User: The target is UPF0235 protein B5M54_01280, from unclassified Candidatus Aminicenantes.

Target sequence: MGLNNRQKQKTFSPSGPKLIRVKVIPRSKNPGVSQQDDGLIVVRVKSPPHQGQANKEMLARLASHLQQPRSHLQIKQGHNSRIKMIAVKGLSGSKGNRHRG

The starting design is a 94-residue minibinder: SKRVRRIFNKLIETQGQIMYLLYKKDDDKALNRLNRRFKKLLRKLLKKKKKRRKRELIKEIEEIIEGEMGRMAKEALEALIEEVEEELAEEAAQ

Structure prediction before any mutation:
Amino acid sequence: MGLNNRQKQKTFSPSGPKLIRVKVIPRSKNPGVSQQDDGLIVVRVKSPPHQGQANKEMLARLASHLQQPRSHLQIKQGHNSRIKMIAVKGLSGSKGNRHRG
Amino acid sequence: SKRVRRIFNKLIETQGQIMYLLYKKDDDKALNRLNRRFKKLLRKLLKKKKKRRKRELIKEIEEIIEGEMGRMAKEALEALIEEVEEELAEEAAQ
């Protein structure tokens, strides 16, 4: 039961949001989330690339994949690019989670 | 050239400020200003250059930033670089 200590320390990613690189592939007939060997997360979305639709769908799919609320994800760079830098608040859900119950 | 070198120095300075905001401050307004400033400088560097020369300049700034500030700083600028490249490509297609 060593996992109890790790659960107790689920905030060991402590002070800042995690930054991840994401590539968005719009107009995909096979939507989904995958990760490349170099750590790039690829999010395929059905939406077209314009009017923020691809970004909106990407964030929803990415949030679901990471098991985080949508509000924990924020595009920090590349809003108008297929390559984006996204901040993710606490993947444990305890420090960056605005929903406390 | 001297102009290119001056723009490189400004890009490096701006990337350092961006990295500070990405990791230490949650100030989206300031970050957006710096992202726009970086893109403006990069567009100035790349505008009117041939495709091969653009790739050379981009590679050079990426190598300098990685050497000065590490891999995370290089990775953090990838989105801004692609955004500029797409914007310039769209302008050329008009």

How does it sit on the target?

Advisor: Binder helices 1 and 2 and their connecting loop surround the target's K76, with L22 and L31 against its side chain and D26 and D28 forming salt bridges. Helix 4 runs along the target's strands, where binder E75 and E78 pair with target R21, and reaches the target's G78 to R82 loop through binder E82 and E83. All structures and binding effects here come from computation, not measurement.

User: Taking that design as the template, is N35D an improvement or a regression for binding?

Advisor: A predicted regression. In helix 2, N35 hydrogen-bonds to the target's Q77 and the backbone of its K76. With aspartate, the binder has no reliable placement. Aspartate is similar in size but cannot donate a hydrogen bond, which may be what this site requires.

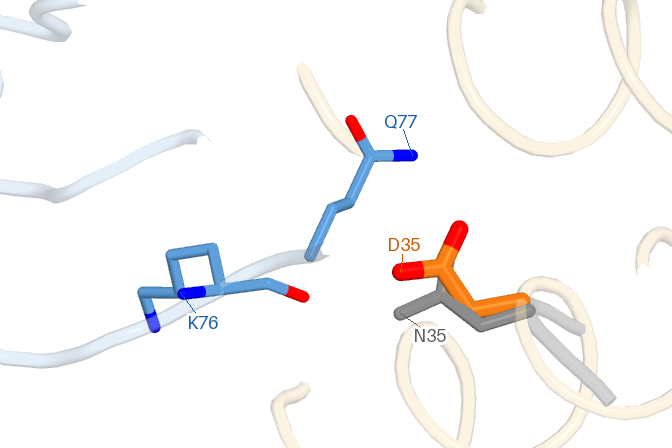
N35D laid onto the template's pose near target K76 and Q77, with the old side chain gray, the new one orange and target residues blue. In every panel, a dashed line is a polar contact in that particular model; a bond that most other predictions lack is treated as absent in the text.

User: Any binding penalty from I64N/E75W?

Advisor: None; it's a predicted bonus, and the pair enters the template. Position 64, in helix 3, makes no lasting target contact either way. In helix 4, E75 gives up its salt bridge to target R21, while tryptophan spreads over R21, L40, I83 and M85 and hydrogen-bonds to the K84 backbone. Binder M72 also gains contact with target L19. Covering that largely nonpolar patch is a plausible cause, though this step cannot separate the mutations.

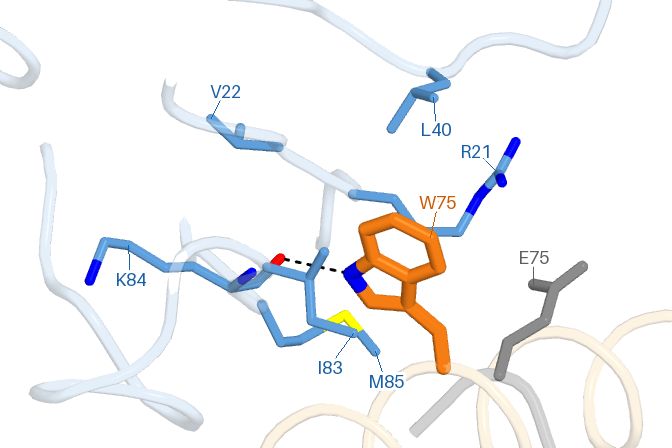
E75W with target R21, L40, I83, K84 and M85.

User: Assess whether L31M damages binding.

Advisor: It does; predicted binding suffers badly. L31, in helix 2, rests against target K76, and the methionine variant finds no convincing pose. Both residues are hydrophobic, so leucine's branched shape may be what matters.

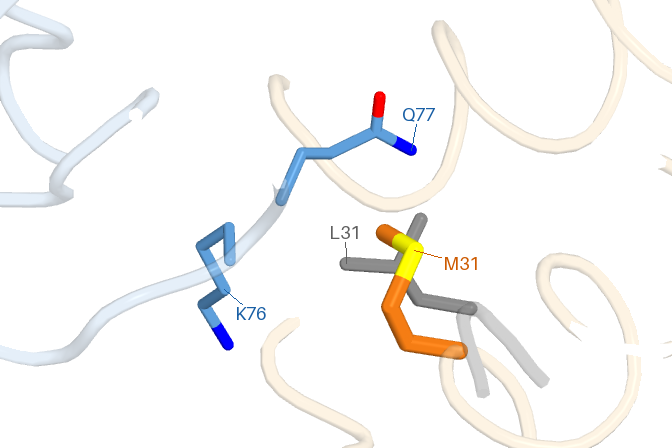
L31M beside target K76 and Q77.

User: Will L80V let the binder engage the target more strongly?

Advisor: No, less strongly, by prediction. L80, in helix 4, lies against target Q77, which the shorter valine only grazes. Lost reach is a likely explanation.

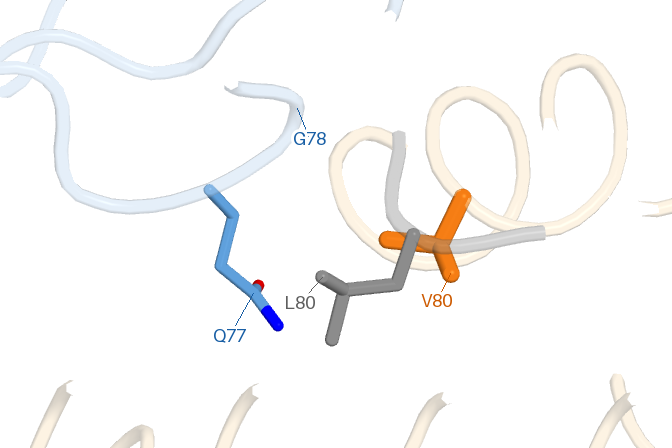
L80V near target Q77 and G78.

User: Would you expect L22Y to help engagement?

Advisor: No, it is expected to hinder it severely. L22, in helix 1, presses against target K76. With tyrosine the complex has no dependable arrangement, perhaps because the ring is too bulky for that space.

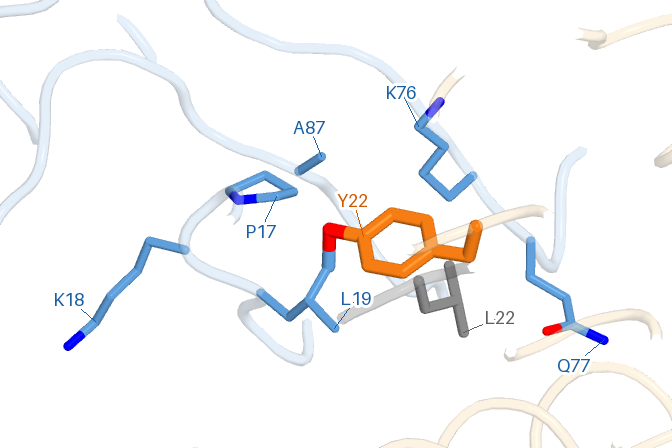
L22Y among target residues including L19, K76 and Q77.

User: Is L80K an upgrade over the template?

Advisor: Yes, a predicted upgrade, and it is carried forward. Where leucine simply leans on target Q77, lysine hydrogen-bonds to it, and binder W75 gains packing against target K84. A long, flexible chain with a polar tip seems well matched to the glutamine.

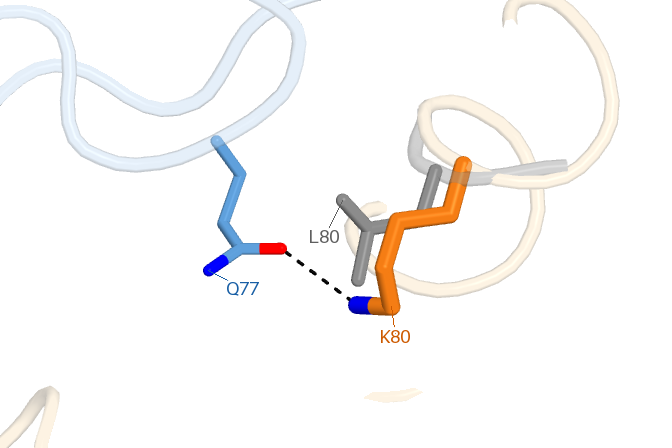
L80K beside target Q77.

User: For binding, is I65F an improvement or a regression?

Advisor: A modelled improvement, so F65 joins the template. Neither residue at this binder loop position touches the target consistently, so the contacts don't explain the gain.

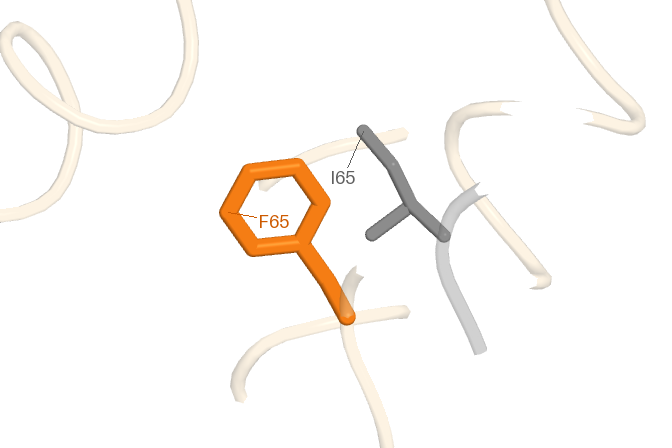
I65F, with no target residue close enough to draw.

User: Does A76F carry a binding penalty?

Advisor: Yes, a large predicted penalty. The binder's A76, in helix 4, tucks against target Q77, and with phenylalanine no credible pose emerges. A ring in place of a methyl group probably keeps the helix from lying close.

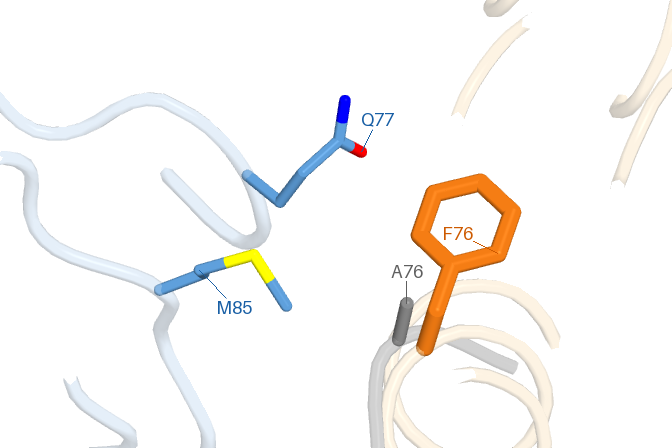
A76F near target Q77 and M85.

User: Assess whether M19K/E82D damages binding.

Advisor: It does; computed binding suffers greatly, and the binder's placement becomes uncertain. M19, in helix 1, only brushes target F12. E82, in helix 4, hydrogen-bonds to target S81 and the R82 backbone and forms a salt bridge with R82. Aspartate may be too short for that network, but the new lysine could equally be responsible.

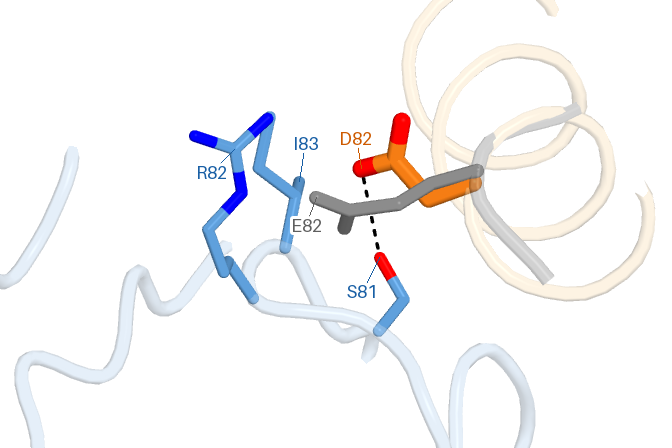
E82D by target S81, R82 and I83.

User: Will I18A make the binder engage more strongly?

Advisor: No, the prediction is weaker engagement. I18, in helix 1, just reaches target Q77, and alanine loses that touch. Binder L22 also loses contact with Q77, although binder K24 gains a hydrogen bond to the target's S13 backbone. Isoleucine may help by supporting the packing around it.

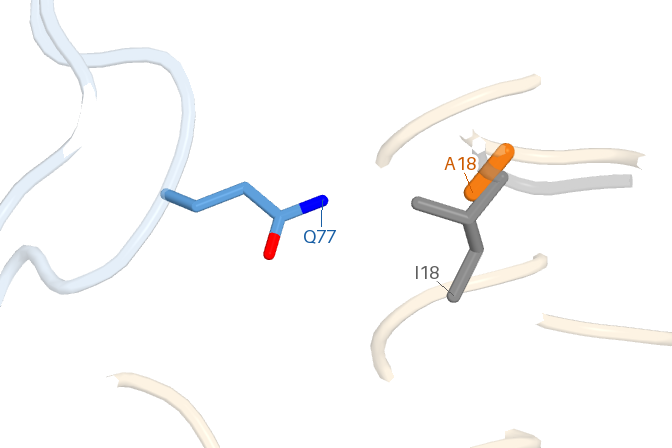
I18A near target Q77.

User: Would you expect W75M to help?

Advisor: No, it should hinder engagement, according to the prediction. Methionine keeps target R21 and I83 but loses L40, K84 and M85, including the backbone hydrogen bond. Hydrophobicity alone seems insufficient: tryptophan also offers a broad face and a ring NH.

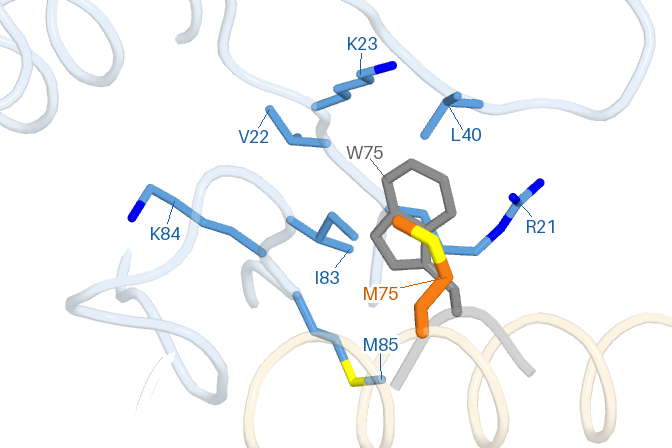
W75M with target R21, L40, I83, K84 and M85.

User: Is K80Y an upgrade for binding?

Advisor: No, it's a steep predicted downgrade. Tyrosine still hydrogen-bonds to target Q77, yet packing is lost elsewhere: binder L22 with target M85, binder A76 with Q77, and binder E82 with target S81. The bond is apparently not enough, and the rigid ring may disturb a fit that lysine allows.

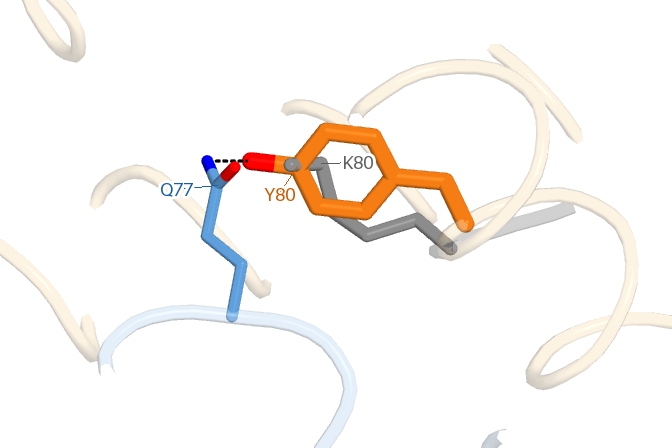
K80Y beside target Q77.

User: Is the W75E variant an improvement or a regression?

Advisor: A major predicted regression. Restoring the original glutamate removes the ring that spans the target patch from R21 to M85, and leaves no trustworthy pose. Since only position 75 changes, this supports tryptophan's value over a possible salt bridge with R21.

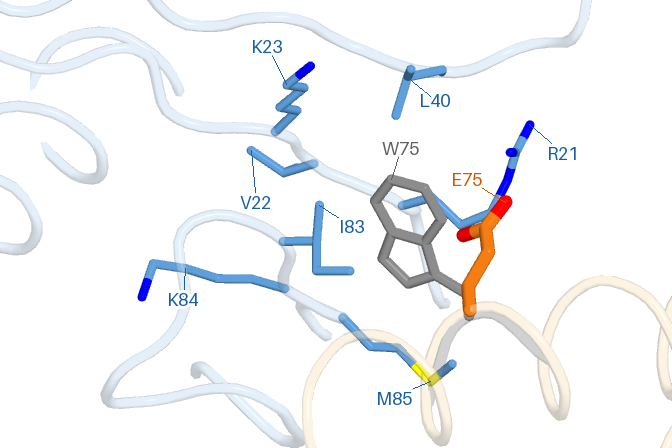
W75E laid onto the template's pose, by target R21, L40, I83, K84 and M85.

User: Any binding penalty from E63D?

Advisor: None predicted, and no bonus either, so the template keeps E63. This helix 3 residue makes a backbone hydrogen bond to target K8. Aspartate instead skims target K10, while binder M69 picks up target T11. These contacts appear interchangeable.

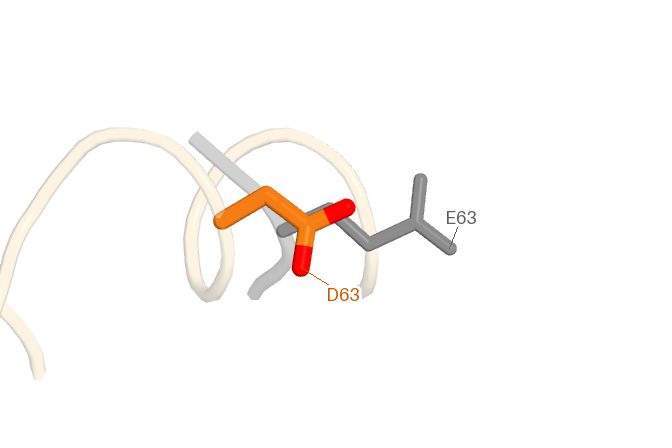
E63D, with no target residue near enough to be shown.

User: Assess whether K24Y damages binding.

Advisor: It doesn't; predicted binding improves, and Y24 goes into the template. At this helix 1 position, both lysine and tyrosine lie against target F12. The partner is unchanged, but an aromatic ring probably complements phenylalanine better than a charged, flexible chain does.

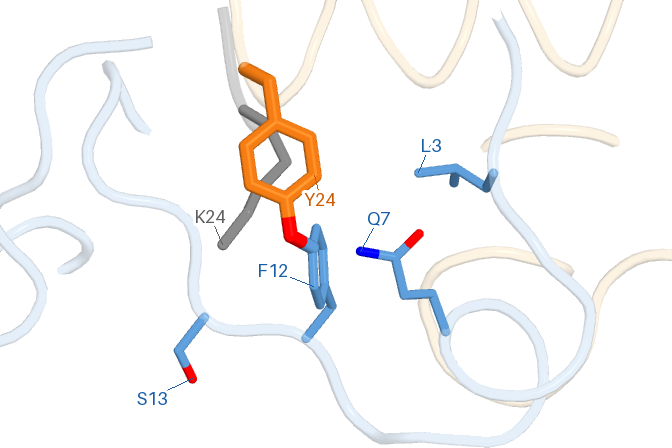
K24Y with target L3, Q7, F12 and S13.

User: Will M72E let the binder engage more strongly?

Advisor: No, much less strongly in the model. M72, in helix 4, nestles against target L19, R21 and M85. Glutamate keeps L19 and M85 but loses R21, despite their opposite charges. The pose shifts, parting binder L22 from M85 and costing binder W75 its packing with target K84. Placing a charge against nonpolar side chains is the likely cost.

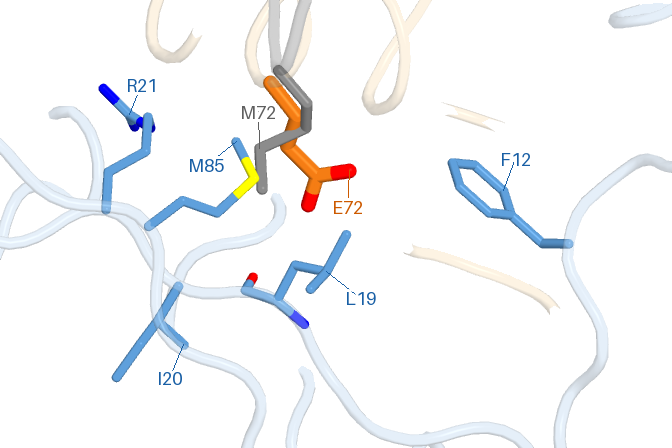
M72E with target F12, L19, R21 and M85.

User: Would you expect A76F to help on the present template?

Advisor: No, it is again expected to hinder engagement severely. Replacing the alanine that meets target Q77 once more leaves the pose unresolved. Adding Y24 has apparently made no room here.

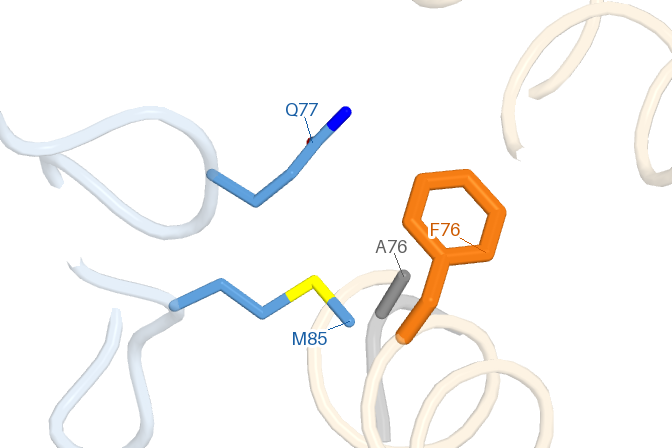
A76F on the Y24 template, near target Q77 and M85.

User: Is G70A/K80L an upgrade?

Advisor: No, a large downgrade is predicted. Position 70, in helix 4, has no regular target contact as either residue. Leucine at 80 forfeits the hydrogen bond and hardly reaches target Q77. Binder L22 loses target Q77 and M85, while binder W75 trades packing against target K84 for K23. This fits the earlier preference for lysine, but G70A may contribute too.

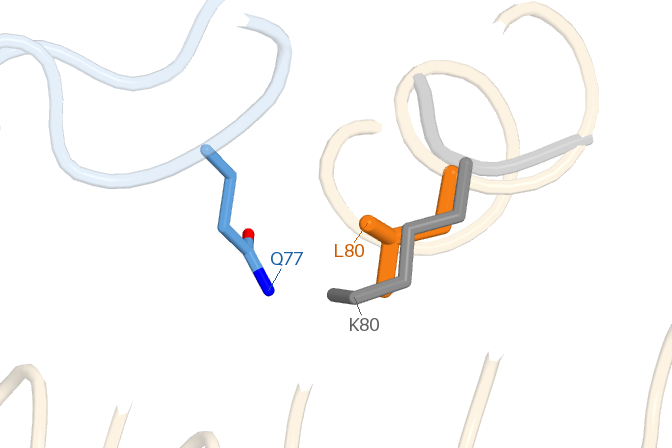
K80L beside target Q77.

User: In binding terms, is M72E/A76F an improvement or a regression?

Advisor: A severe predicted regression, with no well-defined pose. It replaces both the methionine against target L19, R21 and M85 and the alanine against target Q77. Each mutation is strongly unfavorable alone, and neither rescues the other.

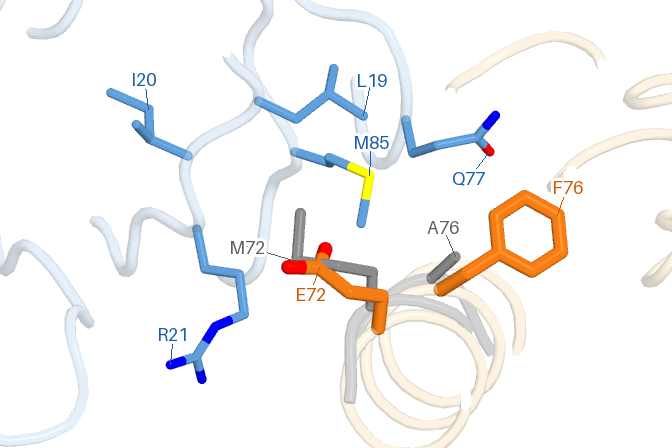
M72E/A76F with target L19, R21, Q77 and M85.

User: Which design comes out best, and what does this target want from a binder?

Advisor: The best carries K24Y/I64N/I65F/E75W/L80K. It is predicted to bind far better than the start, with a confidently modelled interface.

Its sequence is: SKRVRRIFNKLIETQGQIMYLLYYKDDDKALNRLNRRFKKLLRKLLKKKKKRRKRELIKEIEENFEGEMGRMAKWALEAKIEEVEEELAEEAAQ

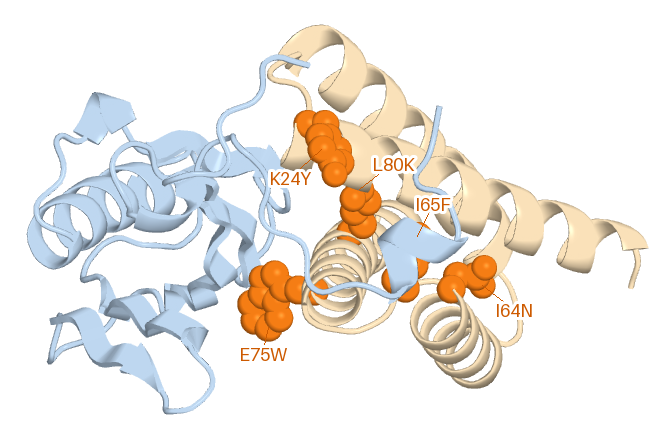
The whole final complex, with the target pale blue, the binder pale orange and side chains that differ from the start as orange spheres.

On the target's patch of L19, R21, L40, I83 and M85, the predictions favor broad, largely nonpolar cover: methionine at binder position 72 and tryptophan at 75, which also bonds to the target's K84 backbone. Beside target F12, they prefer tyrosine to lysine at 24.

Around target K76 and Q77, they favor a close fit: leucines at binder positions 22 and 31, isoleucine at 18, a small alanine at 76, and hydrogen bonds from N35 and K80. Binder D26 and D28 keep their salt bridges to K76, and binder E82 and E83 hold the target's G78 to R82 loop, though none of these is tested alone. Binder F65 is favored for reasons the contacts don't reveal.

The predictions argue against acidic residues at binder positions 35, 72 and 75, aromatic rings at 22, 76 and 80, methionine at 31 or 75, and shorter side chains at 18 or 80.